# Fitting a nanobody to a RelB/DinJ family antitoxin

An aspartate sits near the end of a helix, just before a loop rich in aromatic residues. It marks the centre of the binding site on our target, a type II toxin-antitoxin system RelB/DinJ family antitoxin from Enterobacteriaceae.

Target sequence: MMATINVRIDDEIKMTADEVLKNLDVSQTQAITAFYQYIAENKKLPFTALMSFKTQDDLLKTFNDILSEALAIALNLQVWINKSDIIDGKIIQKYYRRLDSYYSSAKEQLNFLESRTKAAQVLNALNKILTVIVDFSNFGYGYEQVKISHPEKKEFESSLFDFENRLKDSL

Starting nanobody: QLQLVESGGGLVQAGGSMRLSCAASRNSRDYRAGWHRQAPGKQRELVAKITDAGINMADSVKGRFTISRDNTKNTVYLQMNSLKVEDTAVYYCAAYEGKPLFFYWGQGTQVTVSS

Predicted starting complex, target first:
């Protein structure tokens, strides 16, 4: 049994999309079917399409939620750093990868915000934290044990304080 | 792309001095650099680095080695004094910069300290 999909689309949007599909040798039926197959298989919308359904306030909230989670992760890393001068390098790599993932997600969200200045500053502050982590991990070589100096702990604390303050200002 | 060229290695008698240089191919605002070494059969270890937090020196070389940077020449130096046989290793210059963070390594230079 076959179902049909009927939609009304702005004439200029449809014409532009039809031209792109023609250039890709993809029929309208193929494109719509592939989109529905993606939704059915993945139980979600493609990232770009999902963003088009959100208001600027929703997008900013999502951006700030991502960075609030990153802040929580960075605060937890500070606890590890403060426990000892020598830390397992695998722990540092795990925190780096988690924070870098949040950075990348927030950076993608930034592309959909109309007002970007404050958001970009918060994101840059998170990037500073990532840089400091690379610095005390000895350029990311993957040492099993990492010795973190008192000045390096201070630099991390300073970068974390700046990030937290800029995130508060963005909320 | 950042390219790193080490120079200054070779053979030296114990108690002697040697200076390693690491020349970078371009100037960078975020240039960070360090020296690592790997002795035969040993894991690579940090010797010294320069970052925003300042200078960090391995305990085994404190008081004997000095790291410095000449930004006008895009060069990082490792001055090694009071050399010991256990300082024998391949010394690697490392640097990183930018977003995303990129790591750059030199080819290494052999330092051999004879007794």

That aspartate is target D135, and the nanobody surrounds it with R32, K49, T51 and Y96 while its framework lies against the neighbouring loop. Numbering runs sequentially along each chain and follows no antibody scheme. Every structure and effect here comes from computer prediction, with nothing measured in a lab. Each mutant is built on and compared with the baseline, the best design so far.

Mutant 1. The nanobody takes three mutations: D to S at position 52 in CDR2, and P to D at position 100 and F to P at position 102 in CDR3. D52 forms a salt bridge with target K128 but lies near the like-charged target E155, while P100 and F102 make no steady contact. Predicted binding is improved, and this becomes the baseline. S52 hydrogen bonds to target E155, and binder D100 gains a hydrogen bond to target Y103 and a salt bridge with target K107. Better charge matching may explain the gain, though no single mutation can be credited.

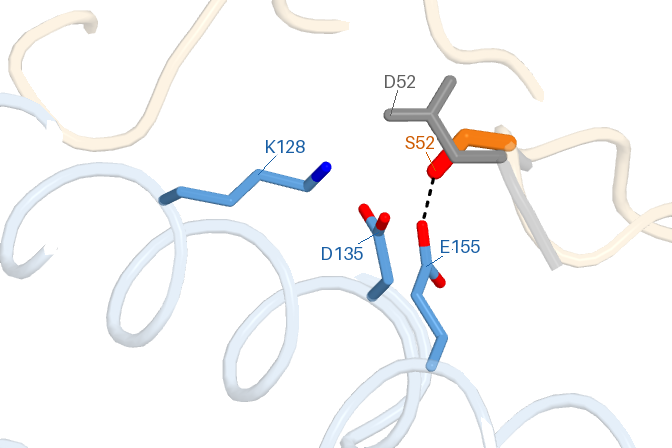
D to S at position 52 beside target K128, D135 and E155, with the old side chain gray, the new one orange and target residues blue. Each close-up shows one of several predicted models, with close polar atoms joined by dashes; the description keeps to bonds found in a majority of the models.

Mutant 2. T to S at position 51 trims a CDR2 residue that rests against target D135 and F139. The result is a far poorer predicted binder, and threonine stays. The mutant cannot be placed on the target with confidence. Only a methyl group is lost, which suggests that the branched side chain supports local packing or the shape of CDR2.

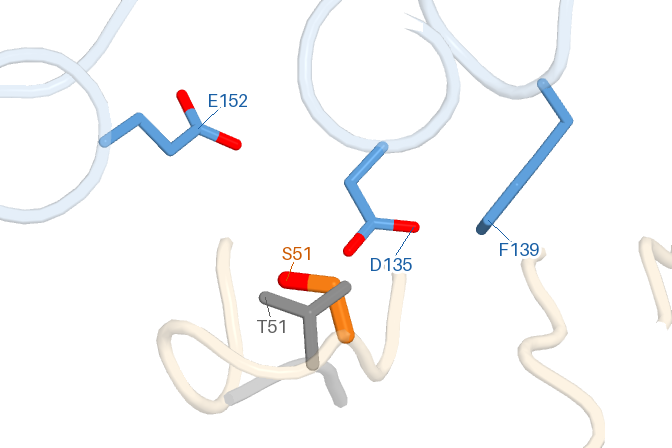
T to S at position 51, with target D135, F139 and E152.

Mutant 3. T to I at position 51 puts a larger, nonpolar side chain at the same spot beside target D135 and F139. Predicted binding is essentially unchanged, so the baseline stands. Isoleucine touches target D135 and E152. Like threonine and unlike serine, it branches at the beta carbon, so shape probably matters more here than the hydroxyl.

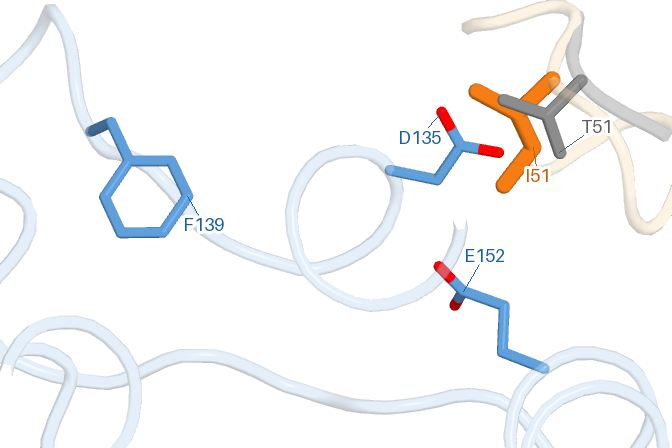
T to I at position 51, with target D135, F139 and E152.

Mutant 4. This combines G to W at position 34, K to N at position 49 and K to N at position 99. G34 in CDR1 only grazes target F139. K49 in CDR2 hydrogen bonds to target N138 and the D135 backbone, and forms a salt bridge with target E152. K99 in CDR3 pairs with target D100 and lies against target Y103 and L130. The set is predicted to be severely damaging and is dropped. No reliable complex emerges; lost salt bridges or crowding by tryptophan could be responsible.

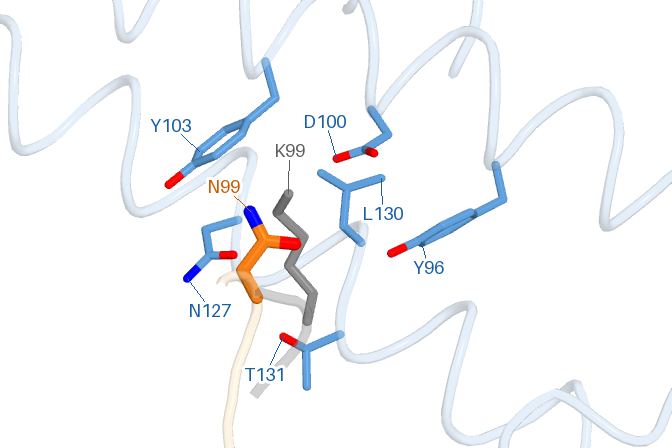
K to N at position 99, overlaid on the baseline pose near target D100, Y103 and L130.

Mutant 5. A to L at position 33 and A to M at position 94 accompany K to I at position 99. The alanines, in CDR1 and CDR3 respectively, scarcely reach target F139, while K99 has its salt bridge with target D100. Predicted binding is sharply reduced, and none is kept. The binding arrangement becomes uncertain, and the effects of added bulk and lost charge cannot be separated.

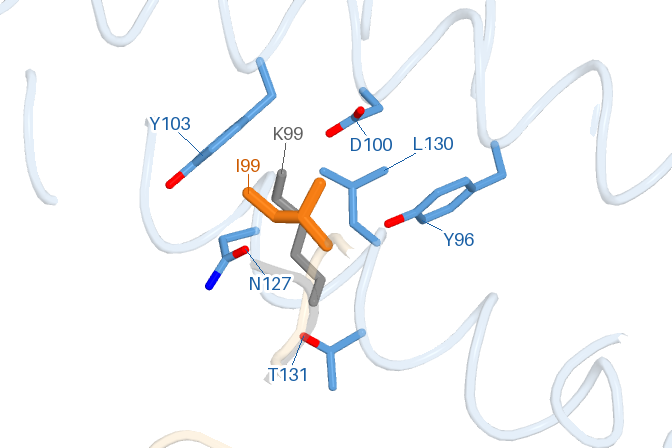
K to I at position 99, with target Y96, D100, Y103 and L130.

Mutant 6. Here the mutations are K to V at position 49, S to T at position 52 and K to V at position 99. The lysines pair with target E152 and D100, and S52 hydrogen bonds to target E155. This is a much poorer predicted binder, leaving the baseline in place. There is no dependable structure to inspect, but removing two positive charges that face acidic residues is a plausible cause.

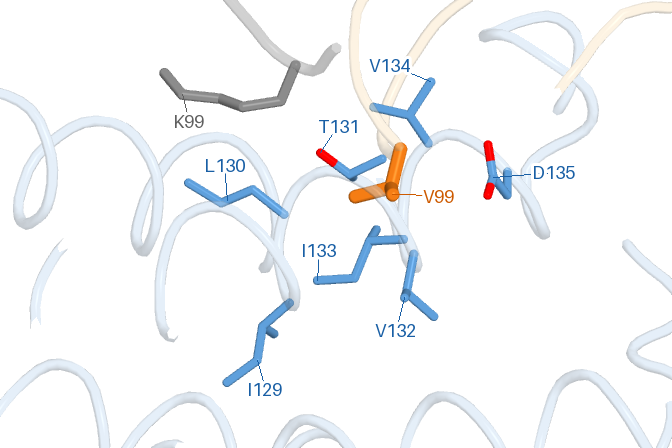
K to V at position 99, overlaid on the baseline pose beside target I129 through D135.

Mutant 7. G to D at position 34 adds an acidic side chain where glycine just brushes target F139. Predicted binding is reduced, so glycine remains. D34 hydrogen bonds to target Y141, but binder R32 trades its salt bridge with target D135 for hydrogen bonds to the target backbone. Framework contacts with target Y141 and E144 also go. The new side chain seems to disturb more than it contributes.

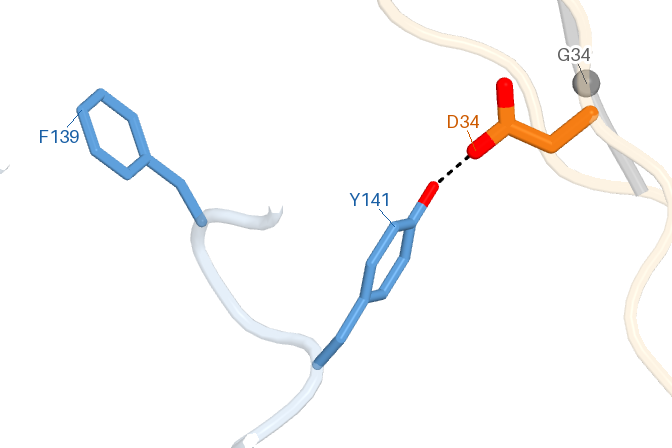
G to D at position 34, with target F139 and Y141.

Mutant 8. Y to N at position 96 shrinks a CDR3 residue that touches target V134 and hydrogen bonds to both the side chain and backbone of target D135. The mutation is predicted to be advantageous and joins the baseline. N96 keeps the V134 contact without those hydrogen bonds, and binder L101 now meets target Y96. A smaller residue may let CDR3 settle more comfortably against the helices.

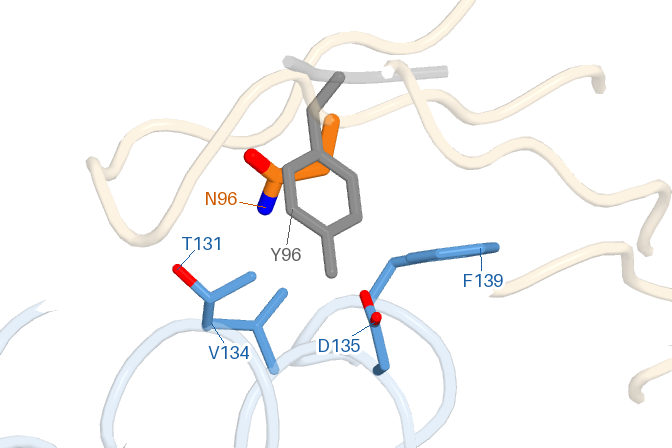
Y to N at position 96, with target T131, V134, D135 and F139.

Mutant 9. K to V at position 49 now comes alone. The lysine links target D135, N138 and E152 through polar contacts and leans on target F139. Predicted binding is greatly reduced, and lysine is retained. No trustworthy placement is found for the mutant. Valine has neither the reach nor the charge for that network, and this loss could be enough to explain mutant 6.

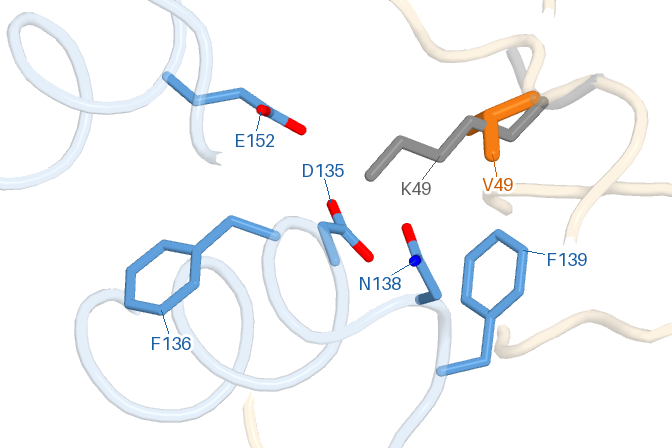
K to V at position 49, overlaid on the baseline pose near target D135, N138, F139 and E152.

Mutant 10. F to A at position 103 removes a CDR3 ring that sits against target V134 and F139. This gives a better predicted binder and a new baseline. A103 hardly touches F139. Elsewhere, binder N56 gains a hydrogen bond to target S149, while binder D100 comes near the like-charged target D100. These contacts do not clearly explain the gain, although less bulk may ease the overall fit.

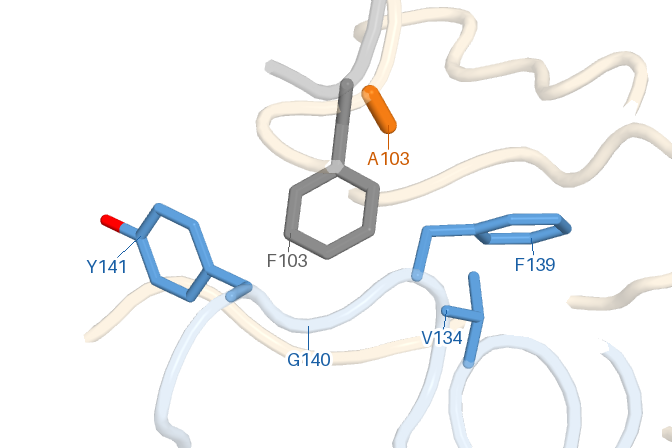
F to A at position 103, with target V134, F139, G140 and Y141.

Mutant 11. K to M at position 99 keeps a long side chain but removes its charge. The lysine pairs with target D100, lies along target Y103, N127 and L130, and makes a backbone hydrogen bond to target Y96. The mutation is predicted to be highly damaging and is set aside. Methionine keeps the backbone bond and touches target Y96, L130, T131 and V134. That packing apparently cannot replace the salt bridge.

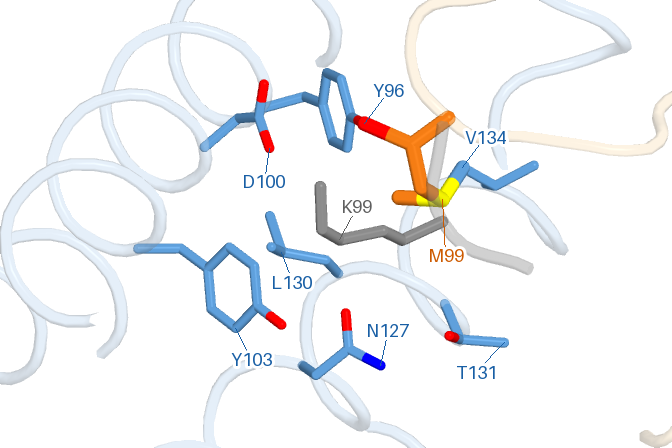
K to M at position 99, with target Y96, D100, L130, T131 and V134.

Mutant 12. N to S at position 56 shortens the CDR2 residue that hydrogen bonds to target S149. The swap is predicted to be tolerated, with no clear gain, and is not carried forward. Serine only skims target S149 and E152, so the hydrogen bond appears to contribute little.

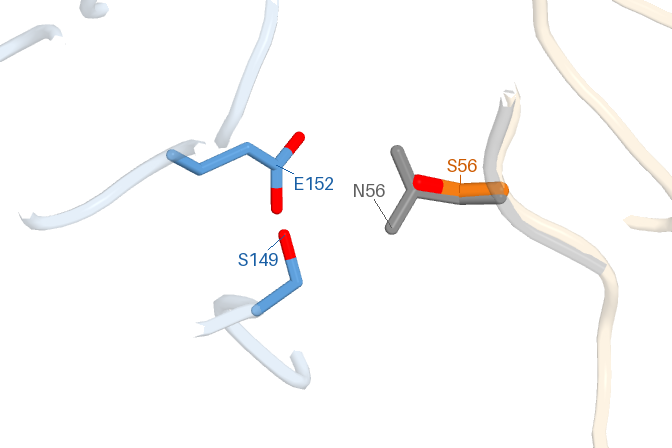
N to S at position 56, with target S149 and E152.

Mutant 13. K to L at position 99 substitutes a branched hydrocarbon for the lysine that reaches target D100, Y103, N127 and L130. Predicted binding is strongly reduced, and the baseline holds. Leucine retains the backbone bond to target Y96 and contacts target L130 and T131. As with methionine, the missing positive charge is the likeliest cause.

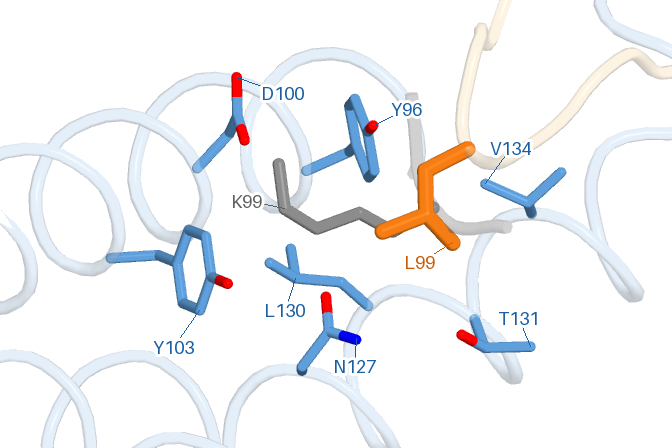
K to L at position 99, with target Y96, D100, L130 and T131.

Mutant 14. N to Y at position 56 replaces the hydrogen bond partner of target S149 with a large aromatic residue. Predicted binding is about the same, so asparagine stays. Tyrosine makes only glancing contact with target K147. With both small and large replacements accepted, this position probably lies at a forgiving edge of the interface.

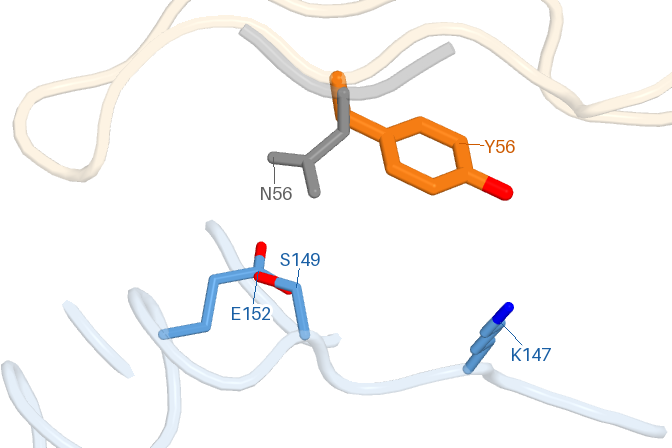
N to Y at position 56, with target K147, S149 and E152.

Mutant 15. L to Q at position 101 puts a polar amide where a CDR3 leucine nestles against target Y96, V134 and G140. The mutant is a poorer predicted binder and is not kept. Glutamine touches the same three residues, so the cost may come from partly burying a polar group in a mostly nonpolar patch.

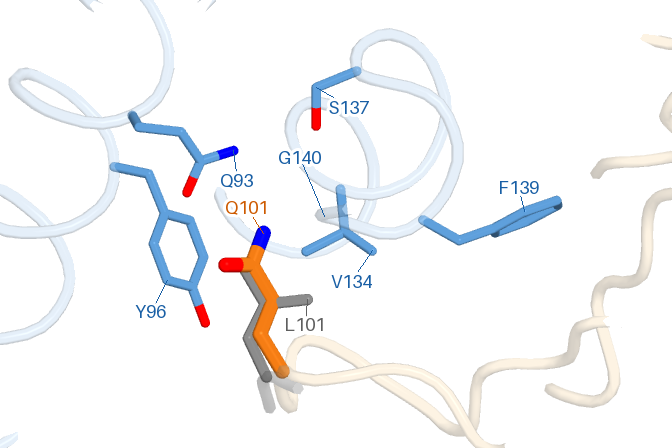
L to Q at position 101, with target Y96, V134 and G140.

The best design overall is mutant 10, a far better predicted binder than the start. It carries D to S at position 52, Y to N at position 96, P to D at position 100, F to P at position 102 and F to A at position 103.

Final sequence: QLQLVESGGGLVQAGGSMRLSCAASRNSRDYRAGWHRQAPGKQRELVAKITSAGINMADSVKGRFTISRDNTKNTVYLQMNSLKVEDTAVYYCAANEGKDLPAYWGQGTQVTVSS

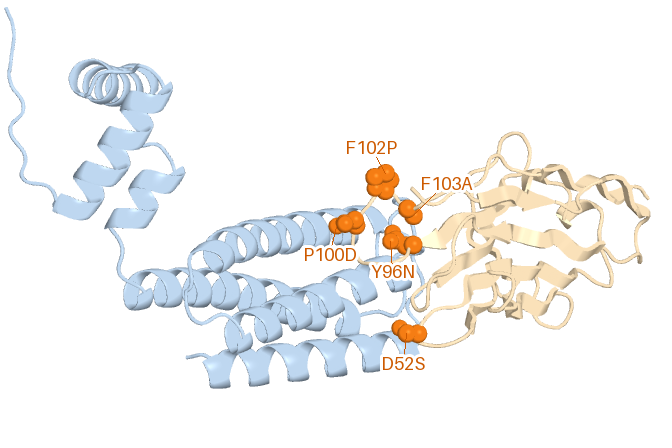
The whole final complex, with the target pale blue, the binder pale orange and side chains that differ from the start as orange spheres.

Above all, the predictions favor two lysines on the binder: K49 to link target D135, N138 and E152, and K99 to pair with target D100. Every mutant lacking either is a far poorer predicted binder. Around them, binder R32 pairs with target D135, and framework residues H36, R44, L46 and W105 cover the target loop at N138, Y141 and Y143, though none of these positions is varied here.

The predictions also favor a beta-branched residue at binder position 51, a hydrophobic one at 101, and smaller residues in place of the aromatics at 96 and 103. Binder S52, D100 and P102 are supported only as a group, while position 56 accepts varied side chains. The mutations to avoid are those that neutralize either key lysine, trim position 51 to serine, make position 101 polar or put an acid in place of G34.